Reading an antibody interface on ZapA, swap by swap

A lysine stands out from a helical surface of the bacterial cell division protein ZapA, surrounded by acidic, polar and oily side chains. This surface is the site for an antibody Fv design. All structures and binding effects described here come from computation, and nothing has been measured.

Target: MSNESKNLTVNIYGQDYVLRSTGNQDYINKIADYVNSKMKEIESTGLDASSQQLKIAVLSAMNIADELFQSMDKNSEIITTIEAKGNSFIEYIDDRIKEIESQDKG

Starting design: VH: QVQLKQSGPGLVQPGGSLSITCTVSGFSLTEYRVHWVRQSPGKGLEWLGVILKFGLIKYNTPFTSRLSINKDNSKSQVFFKMNSLQSNDTAIYYCARGSGGGLGGFDYWGQGTLVTVSA VL: DIQMTQSPVILSVSPGERVSFSCRASQSVEFDLHWYQQRTNGSPRLLIKYALVPVSGIPSRFSGSGSGTDFTLSINSVESEDIADYYCQQSKQLPLTFGAGTKLELK

Numbering is sequential along each chain. Antibody residues are marked VH or VL, and unmarked residues belong to ZapA. The lysine is Lys74. At the start, VL lies along the stretch from Lys74 to Ile82, while VH reaches from Glu41 and Thr45 across to Asp66 and Gln70. Each round modifies the current lead and is compared with it.

Q: In round 1, VH K53F replaces a CDR-H2 lysine that lies against Asp66 and forms a salt bridge with it. What happens?

A: Predicted affinity is higher, and this becomes the current lead. The phenylalanine still rests on Asp66, and VH Arg33 now supplies the salt bridge. The lysine's charge is probably dispensable because a neighbour can take over its job.

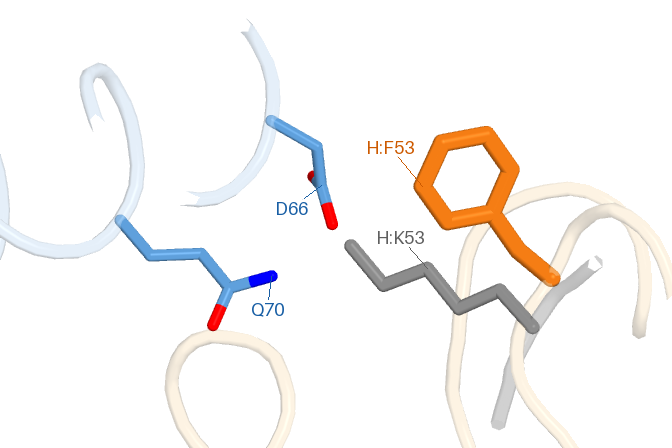
VH K53F near Asp66 and Gln70, with the old side chain gray, the new one orange and the target's residues blue. These views use one predicted model apiece and draw its polar contacts as dashes; the text counts only contacts that most of the models share.

Q: Round 2 combines VH R33S, VH L52I and VL D32L. VH Arg33 pairs with Asp66, VH Leu52 has no regular contact, and VL Asp32 pairs with Lys74. How does binding respond?

A: Predicted affinity is far lower, and the antibody cannot be placed reliably. Removing charged partners from both chains is a plausible cause, though the swaps cannot be judged separately.

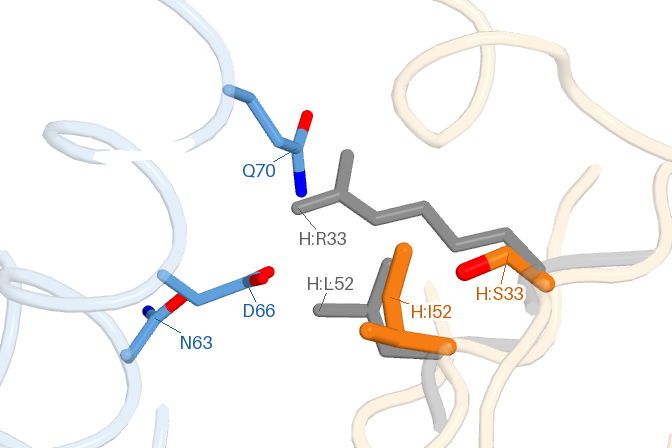
VH R33S and L52I, laid onto the earlier design's pose, near Asn63, Asp66 and Gln70.

Q: Round 3 tries VH L103N in CDR-H3, where the leucine leans on Gln70. What is the effect?

A: Predicted binding is about the same, and the lead stays. The asparagine makes no lasting contact, which suggests the leucine's contact contributes little.

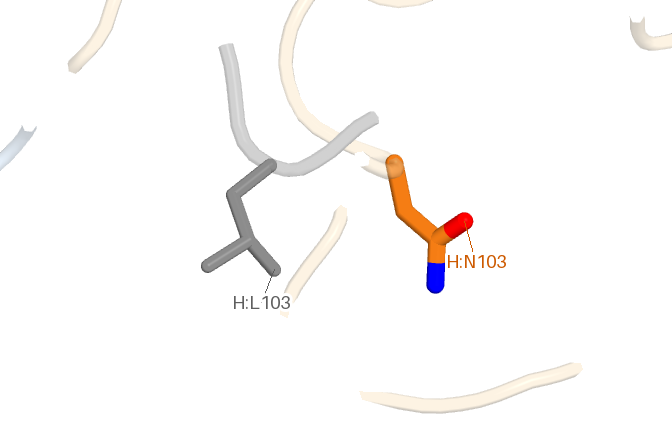
VH L103N, with the old binder laid onto the new pose and no target residue close enough to draw.

Q: Round 4 brings VH R33K, VH F53I and VL V53T. Both VH residues meet Asp66, and the VL valine sits against Thr81. How does this set fare?

A: It is predicted to weaken binding greatly, leaving no trustworthy pose. The swaps keep the charge at VH 33, the nonpolar character at VH 53 and the shape at VL 53, so the loss has no obvious explanation.

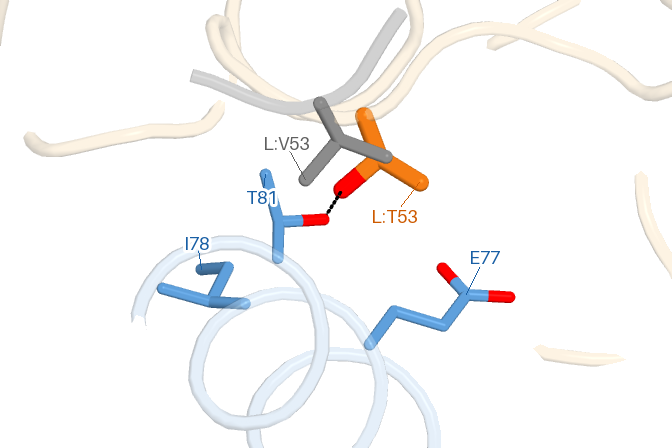
VL V53T beside Glu77, Ile78 and Thr81.

Q: Round 5 joins VH R33K with VH G100L and L103Q. The arginine pairs with Asp66, the glycine grazes Gln70, and the leucine rests on Gln70. What follows?

A: Predicted affinity hardly moves, so the lead is kept. VH Lys33 bridges to Asp66 and hydrogen-bonds to Gln70, VH Gln103 makes a backbone hydrogen bond with Gln70, and VH Leu100 brushes Asp73. Either positive residue seems workable at VH 33, so R33K alone is unlikely to explain round 4.

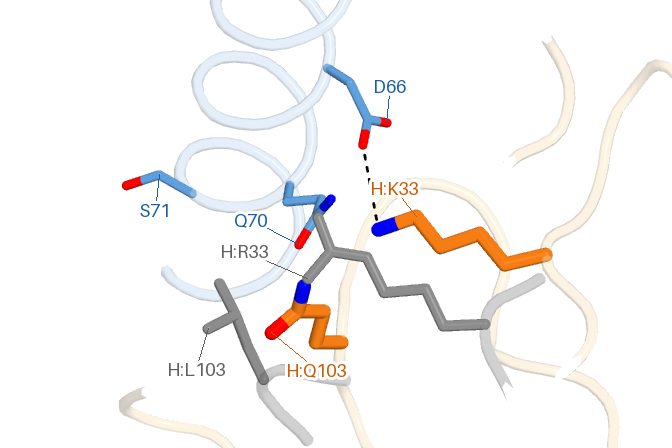
VH R33K and L103Q with Asp66, Gln70 and Ser71.

Q: Round 6 makes VH F53L, F54N and G100L. The phenylalanines lie on Asp66 and Asn63 respectively, and the glycine skims Gln70. What is the result?

A: Predicted affinity drops sharply, and no dependable pose emerges. G100L was tolerated in round 5, so suspicion falls on the two lost rings. A small polar asparagine at VH 54 would cover much less surface, but its effect is not isolated.

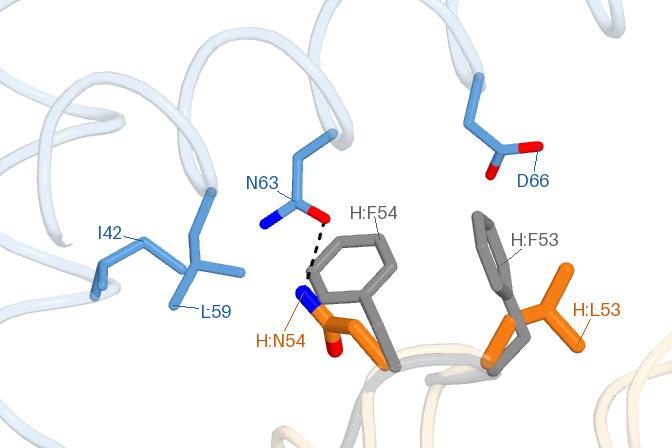
VH F54N and F53L near Ile42, Leu59, Asn63 and Asp66.

Q: Round 7 tests VL D32Y, replacing the CDR-L1 aspartate that forms a salt bridge with Lys74. What does a tyrosine do here?

A: This one swap is predicted to weaken binding severely, and the pose becomes uncertain. Tyrosine removes the negative charge and adds bulk, and both may count against it.

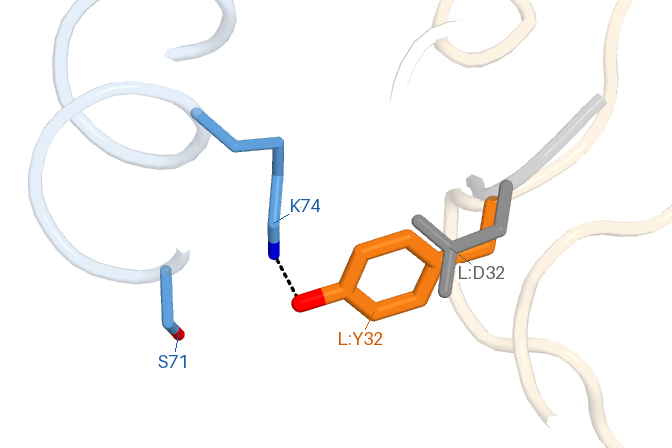
VL D32Y next to Ser71 and Lys74.

Q: Round 8 introduces VH L56Q, VH L103R and VL P54S. VH Leu56 covers Glu41 and Thr45, VH Leu103 meets Gln70, and the proline has no consistent contact. Where does this leave binding?

A: Predicted affinity is roughly unchanged, and the lead stands. VH Gln56 keeps the leucine's contacts and adds Ile42. VH Arg103 lies along Glu67 and hydrogen-bonds to its backbone, while the serine stays clear of the target. VH 103 appears to accept quite different side chains.

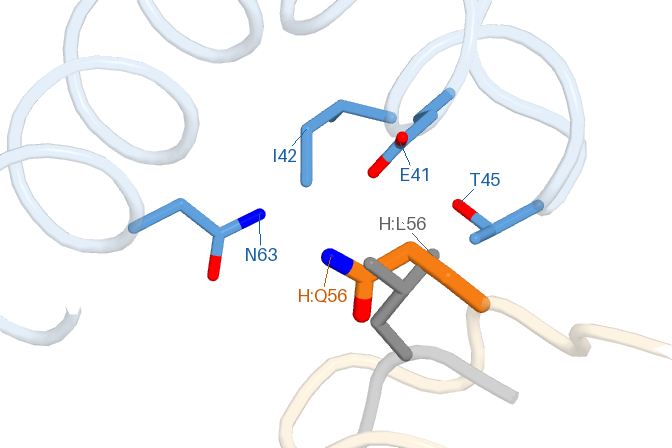
VH L56Q among Glu41, Ile42, Thr45 and Asn63.

Q: Round 9 changes VL with F31Y, V53I and Q93S. The phenylalanine touches Ile78, the valine touches Thr81, and the glutamine has no stable partner. What comes of it?

A: Predicted affinity is lower. Yet VL Tyr31 reaches both Ile78 and Ile82, VL Ile53 spans Glu77, Ile78 and Thr81, and VH Arg33 gains a hydrogen bond to Gln70. VL Ser93 remains unengaged. The contacts do not explain the decline, a reminder that touching more need not mean fitting better.

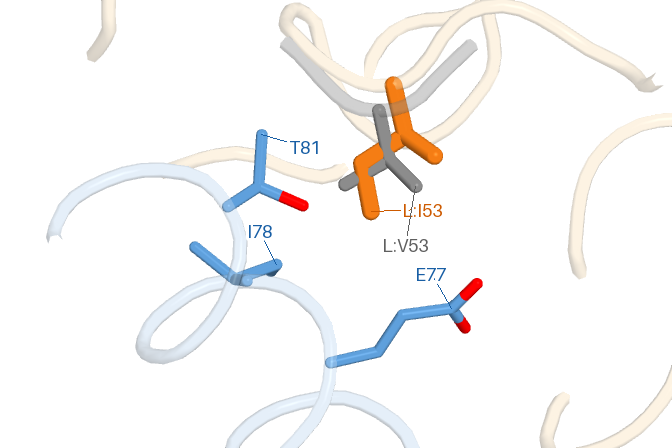
VL V53I with Glu77, Ile78 and Thr81.

Q: Round 10 applies VH G100A, VL D32N and VL Y50F. The glycine just reaches Gln70, the aspartate pairs with Lys74, and the tyrosine lies across Lys74, Glu77 and Ile78. How do these small changes play out?

A: They are predicted to weaken binding, and the placement is unreliable. Asparagine keeps the aspartate's shape without its charge, making it a likely contributor, although the lost tyrosine hydroxyl or added alanine methyl may matter too.

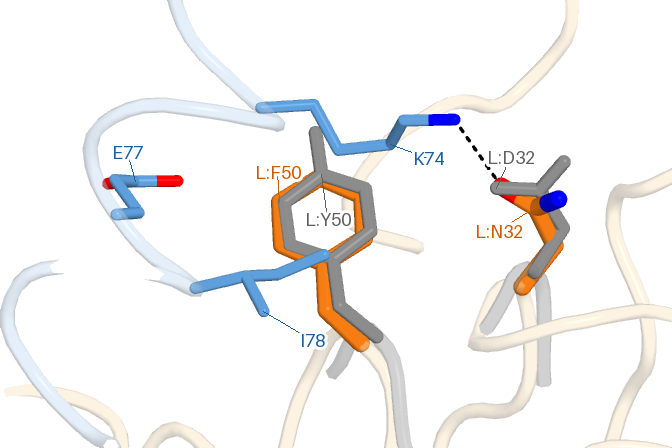
VL Y50F and D32N around Lys74, Glu77 and Ile78.

Q: Round 11 makes VH L52K, L56Q and G102N. VH Leu52 has no regular contact, VH Leu56 covers Glu41 and Thr45, and the glycine grazes Gln70. What is the outcome?

A: The set is predicted to strengthen binding, and all three swaps enter the current lead. VH Lys52 forms a salt bridge with Glu41, despite the like charge of Lys38 nearby. VH Gln56 rests on Glu41 and Ile42, VH Asn102 brushes Glu67, and VL Gly64 gains a backbone hydrogen bond with Lys85. Since L56Q appeared in round 8 without a net gain, the new charge pair is an appealing but unproven explanation.

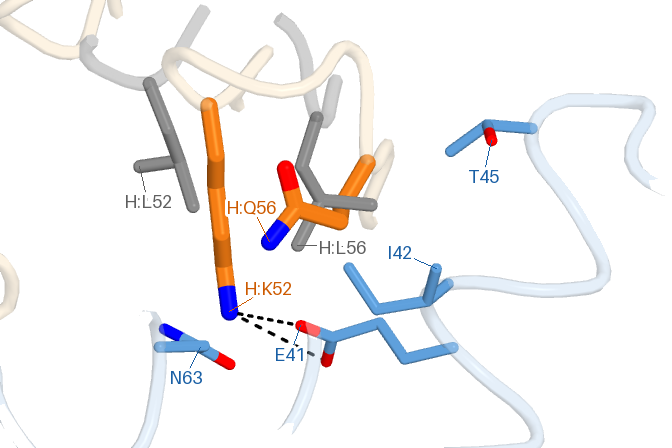
VH L56Q and L52K near Glu41, Ile42, Thr45 and Asn63.

Q: Round 12 combines VH F53L, VH I57V and VL P54S. Of the old residues, only the phenylalanine holds a steady contact, with Asp66. How does the design respond?

A: Predicted affinity is higher, and this is the new lead. VH Leu53 only skims Asp66, the other new residues remain off the target, and the VL Gly64 bond to Lys85 disappears. These contacts do not account for the gain. Leucine can evidently work at VH 53, which points toward F54N as the trouble in round 6.

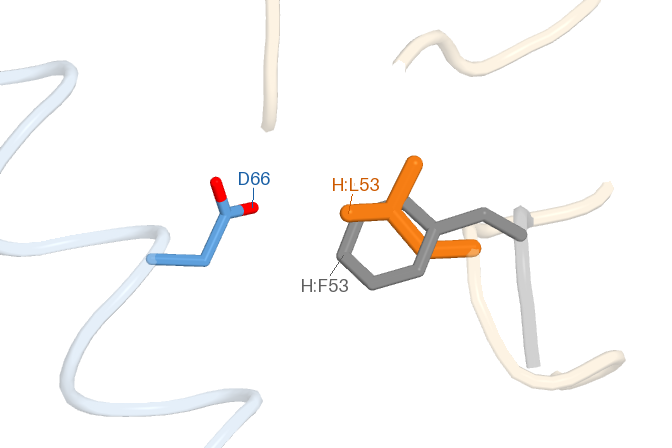
VH F53L beside Asp66.

Q: Round 13 tries VH G100R, VL F31Y and VL V53Q. The glycine lightly meets Gln70, the phenylalanine touches Ile78, and the valine nestles against Glu77, Ile78 and Thr81. What happens?

A: Predicted binding is much weaker, with no settled pose. A long polar glutamine may fit poorly in the valine's place, but the bulky arginine is also a candidate, as is F31Y, shared with round 9.

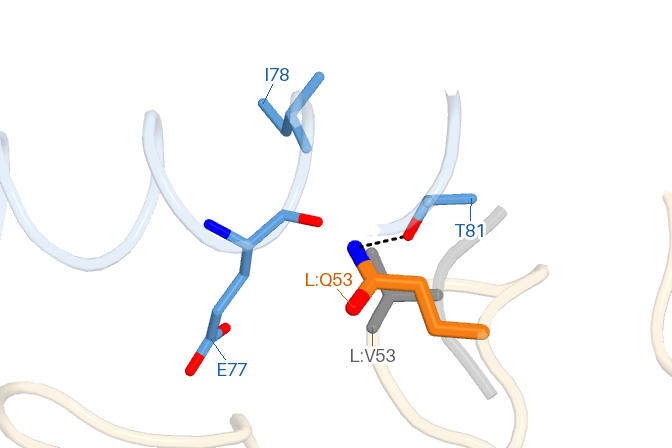
VL V53Q by Glu77, Ile78 and Thr81.

Q: Round 14 tests VL D32Q alone, again at the aspartate paired with Lys74. What does glutamine do?

A: Predicted affinity is lower. The glutamine still reaches Lys74, but through a hydrogen bond in place of the salt bridge. Together with round 7, this suggests that the negative charge itself matters.

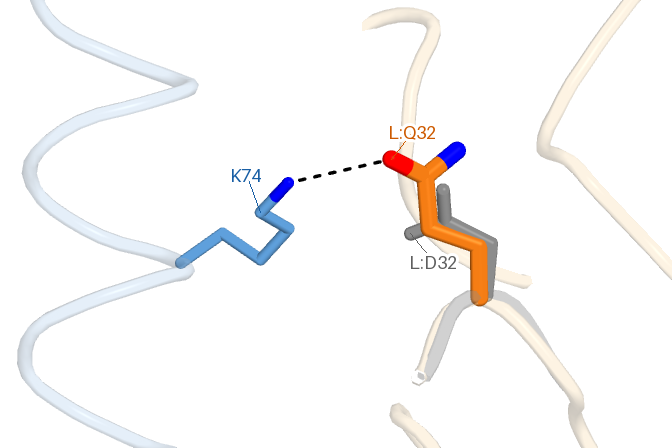
VL D32Q facing Lys74.

Q: Round 15 makes VH K52L, L53K and Q56I. The lysine pairs with Glu41 near Lys38, the leucine skims Asp66, and the glutamine lies on Glu41 and Ile42 while hydrogen-bonding to Asn63. What is the net effect?

A: Binding is predicted to weaken. VH Lys53 regains the salt bridge with Asp66, but VH Leu52 has no lasting contact, and VH Ile56 keeps Glu41 and Ile42 without the Asn63 bond. VH Phe54 loses Ile42 and Leu59, while VH Lys58 stops resting on Glu41 and comes close to Lys38. The restored bridge apparently cannot offset this loosening around CDR-H2.

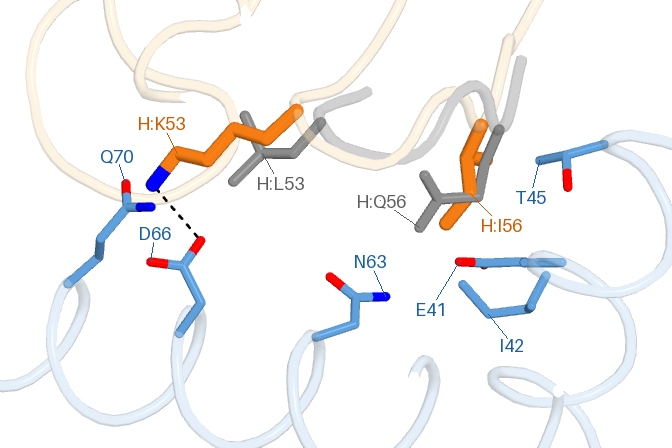
VH Q56I and L53K with Glu41, Ile42, Asn63 and Asp66.

Q: Round 16 brings VH F54W, VL D32N and VL V53Q. The phenylalanine sits among Ile42, Leu59, Met62 and Asn63, the aspartate pairs with Lys74, and the valine contacts Glu77, Ile78 and Thr81. How does it fare?

A: Predicted affinity is far lower, and the antibody has no reliable placement. Tryptophan may be too large here, but both VL swaps also appeared in earlier declines, so the cause stays open.

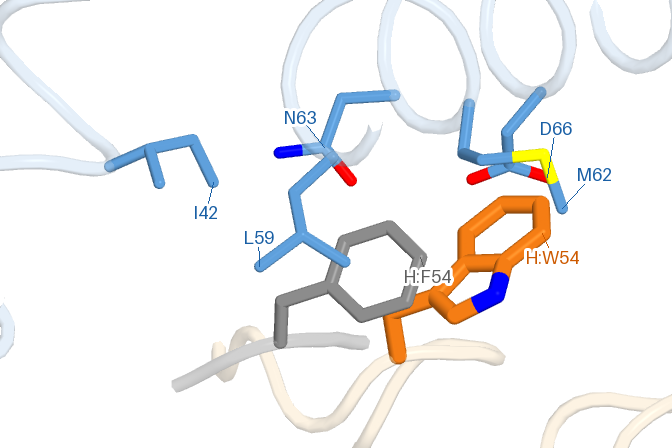
VH F54W among Ile42, Leu59, Met62, Asn63 and Asp66.

The best design is the lead from round 12, carrying VH L52K, K53L, L56Q, I57V and G102N, plus VL P54S. Its predicted binding is far stronger than the starting design's, and its modelled interface is moderately confident.

Final design: VH: QVQLKQSGPGLVQPGGSLSITCTVSGFSLTEYRVHWVRQSPGKGLEWLGVIKLFGQVKYNTPFTSRLSINKDNSKSQVFFKMNSLQSNDTAIYYCARGSGGNLGGFDYWGQGTLVTVSA VL: DIQMTQSPVILSVSPGERVSFSCRASQSVEFDLHWYQQRTNGSPRLLIKYALVSVSGIPSRFSGSGSGTDFTLSINSVESEDIADYYCQQSKQLPLTFGAGTKLELK

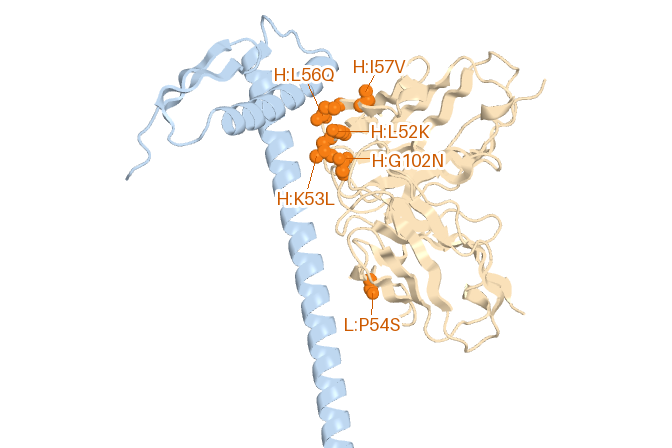
The whole final complex, with ZapA pale blue, the antibody pale orange and side chains that differ from the start shown as orange spheres.

On VL, the predictions most clearly favor aspartate at position 32 opposite Lys74, since every design replacing it falls behind. Around that pair, they favor keeping VL Phe31 and Tyr50 on Ile78 and a compact valine at VL 53, though these are changed only in combinations. VL Lys49 pairs with Glu77 and VL Leu52 meets Thr81 and Lys85, both untested.

On VH, the predictions favor phenylalanine at 54 against Ile42, Leu59 and Met62, lysines at 52 and 58 facing Glu41, and glutamine at 56 reaching Asn63. They also favor a positive residue at 33 near Asp66 and Glu67, and leucine or phenylalanine over lysine at 53. VH 103 is permissive. The main things to avoid are neutralizing the partner of Lys74 and combinations that disturb VH Phe54 or VL Val53.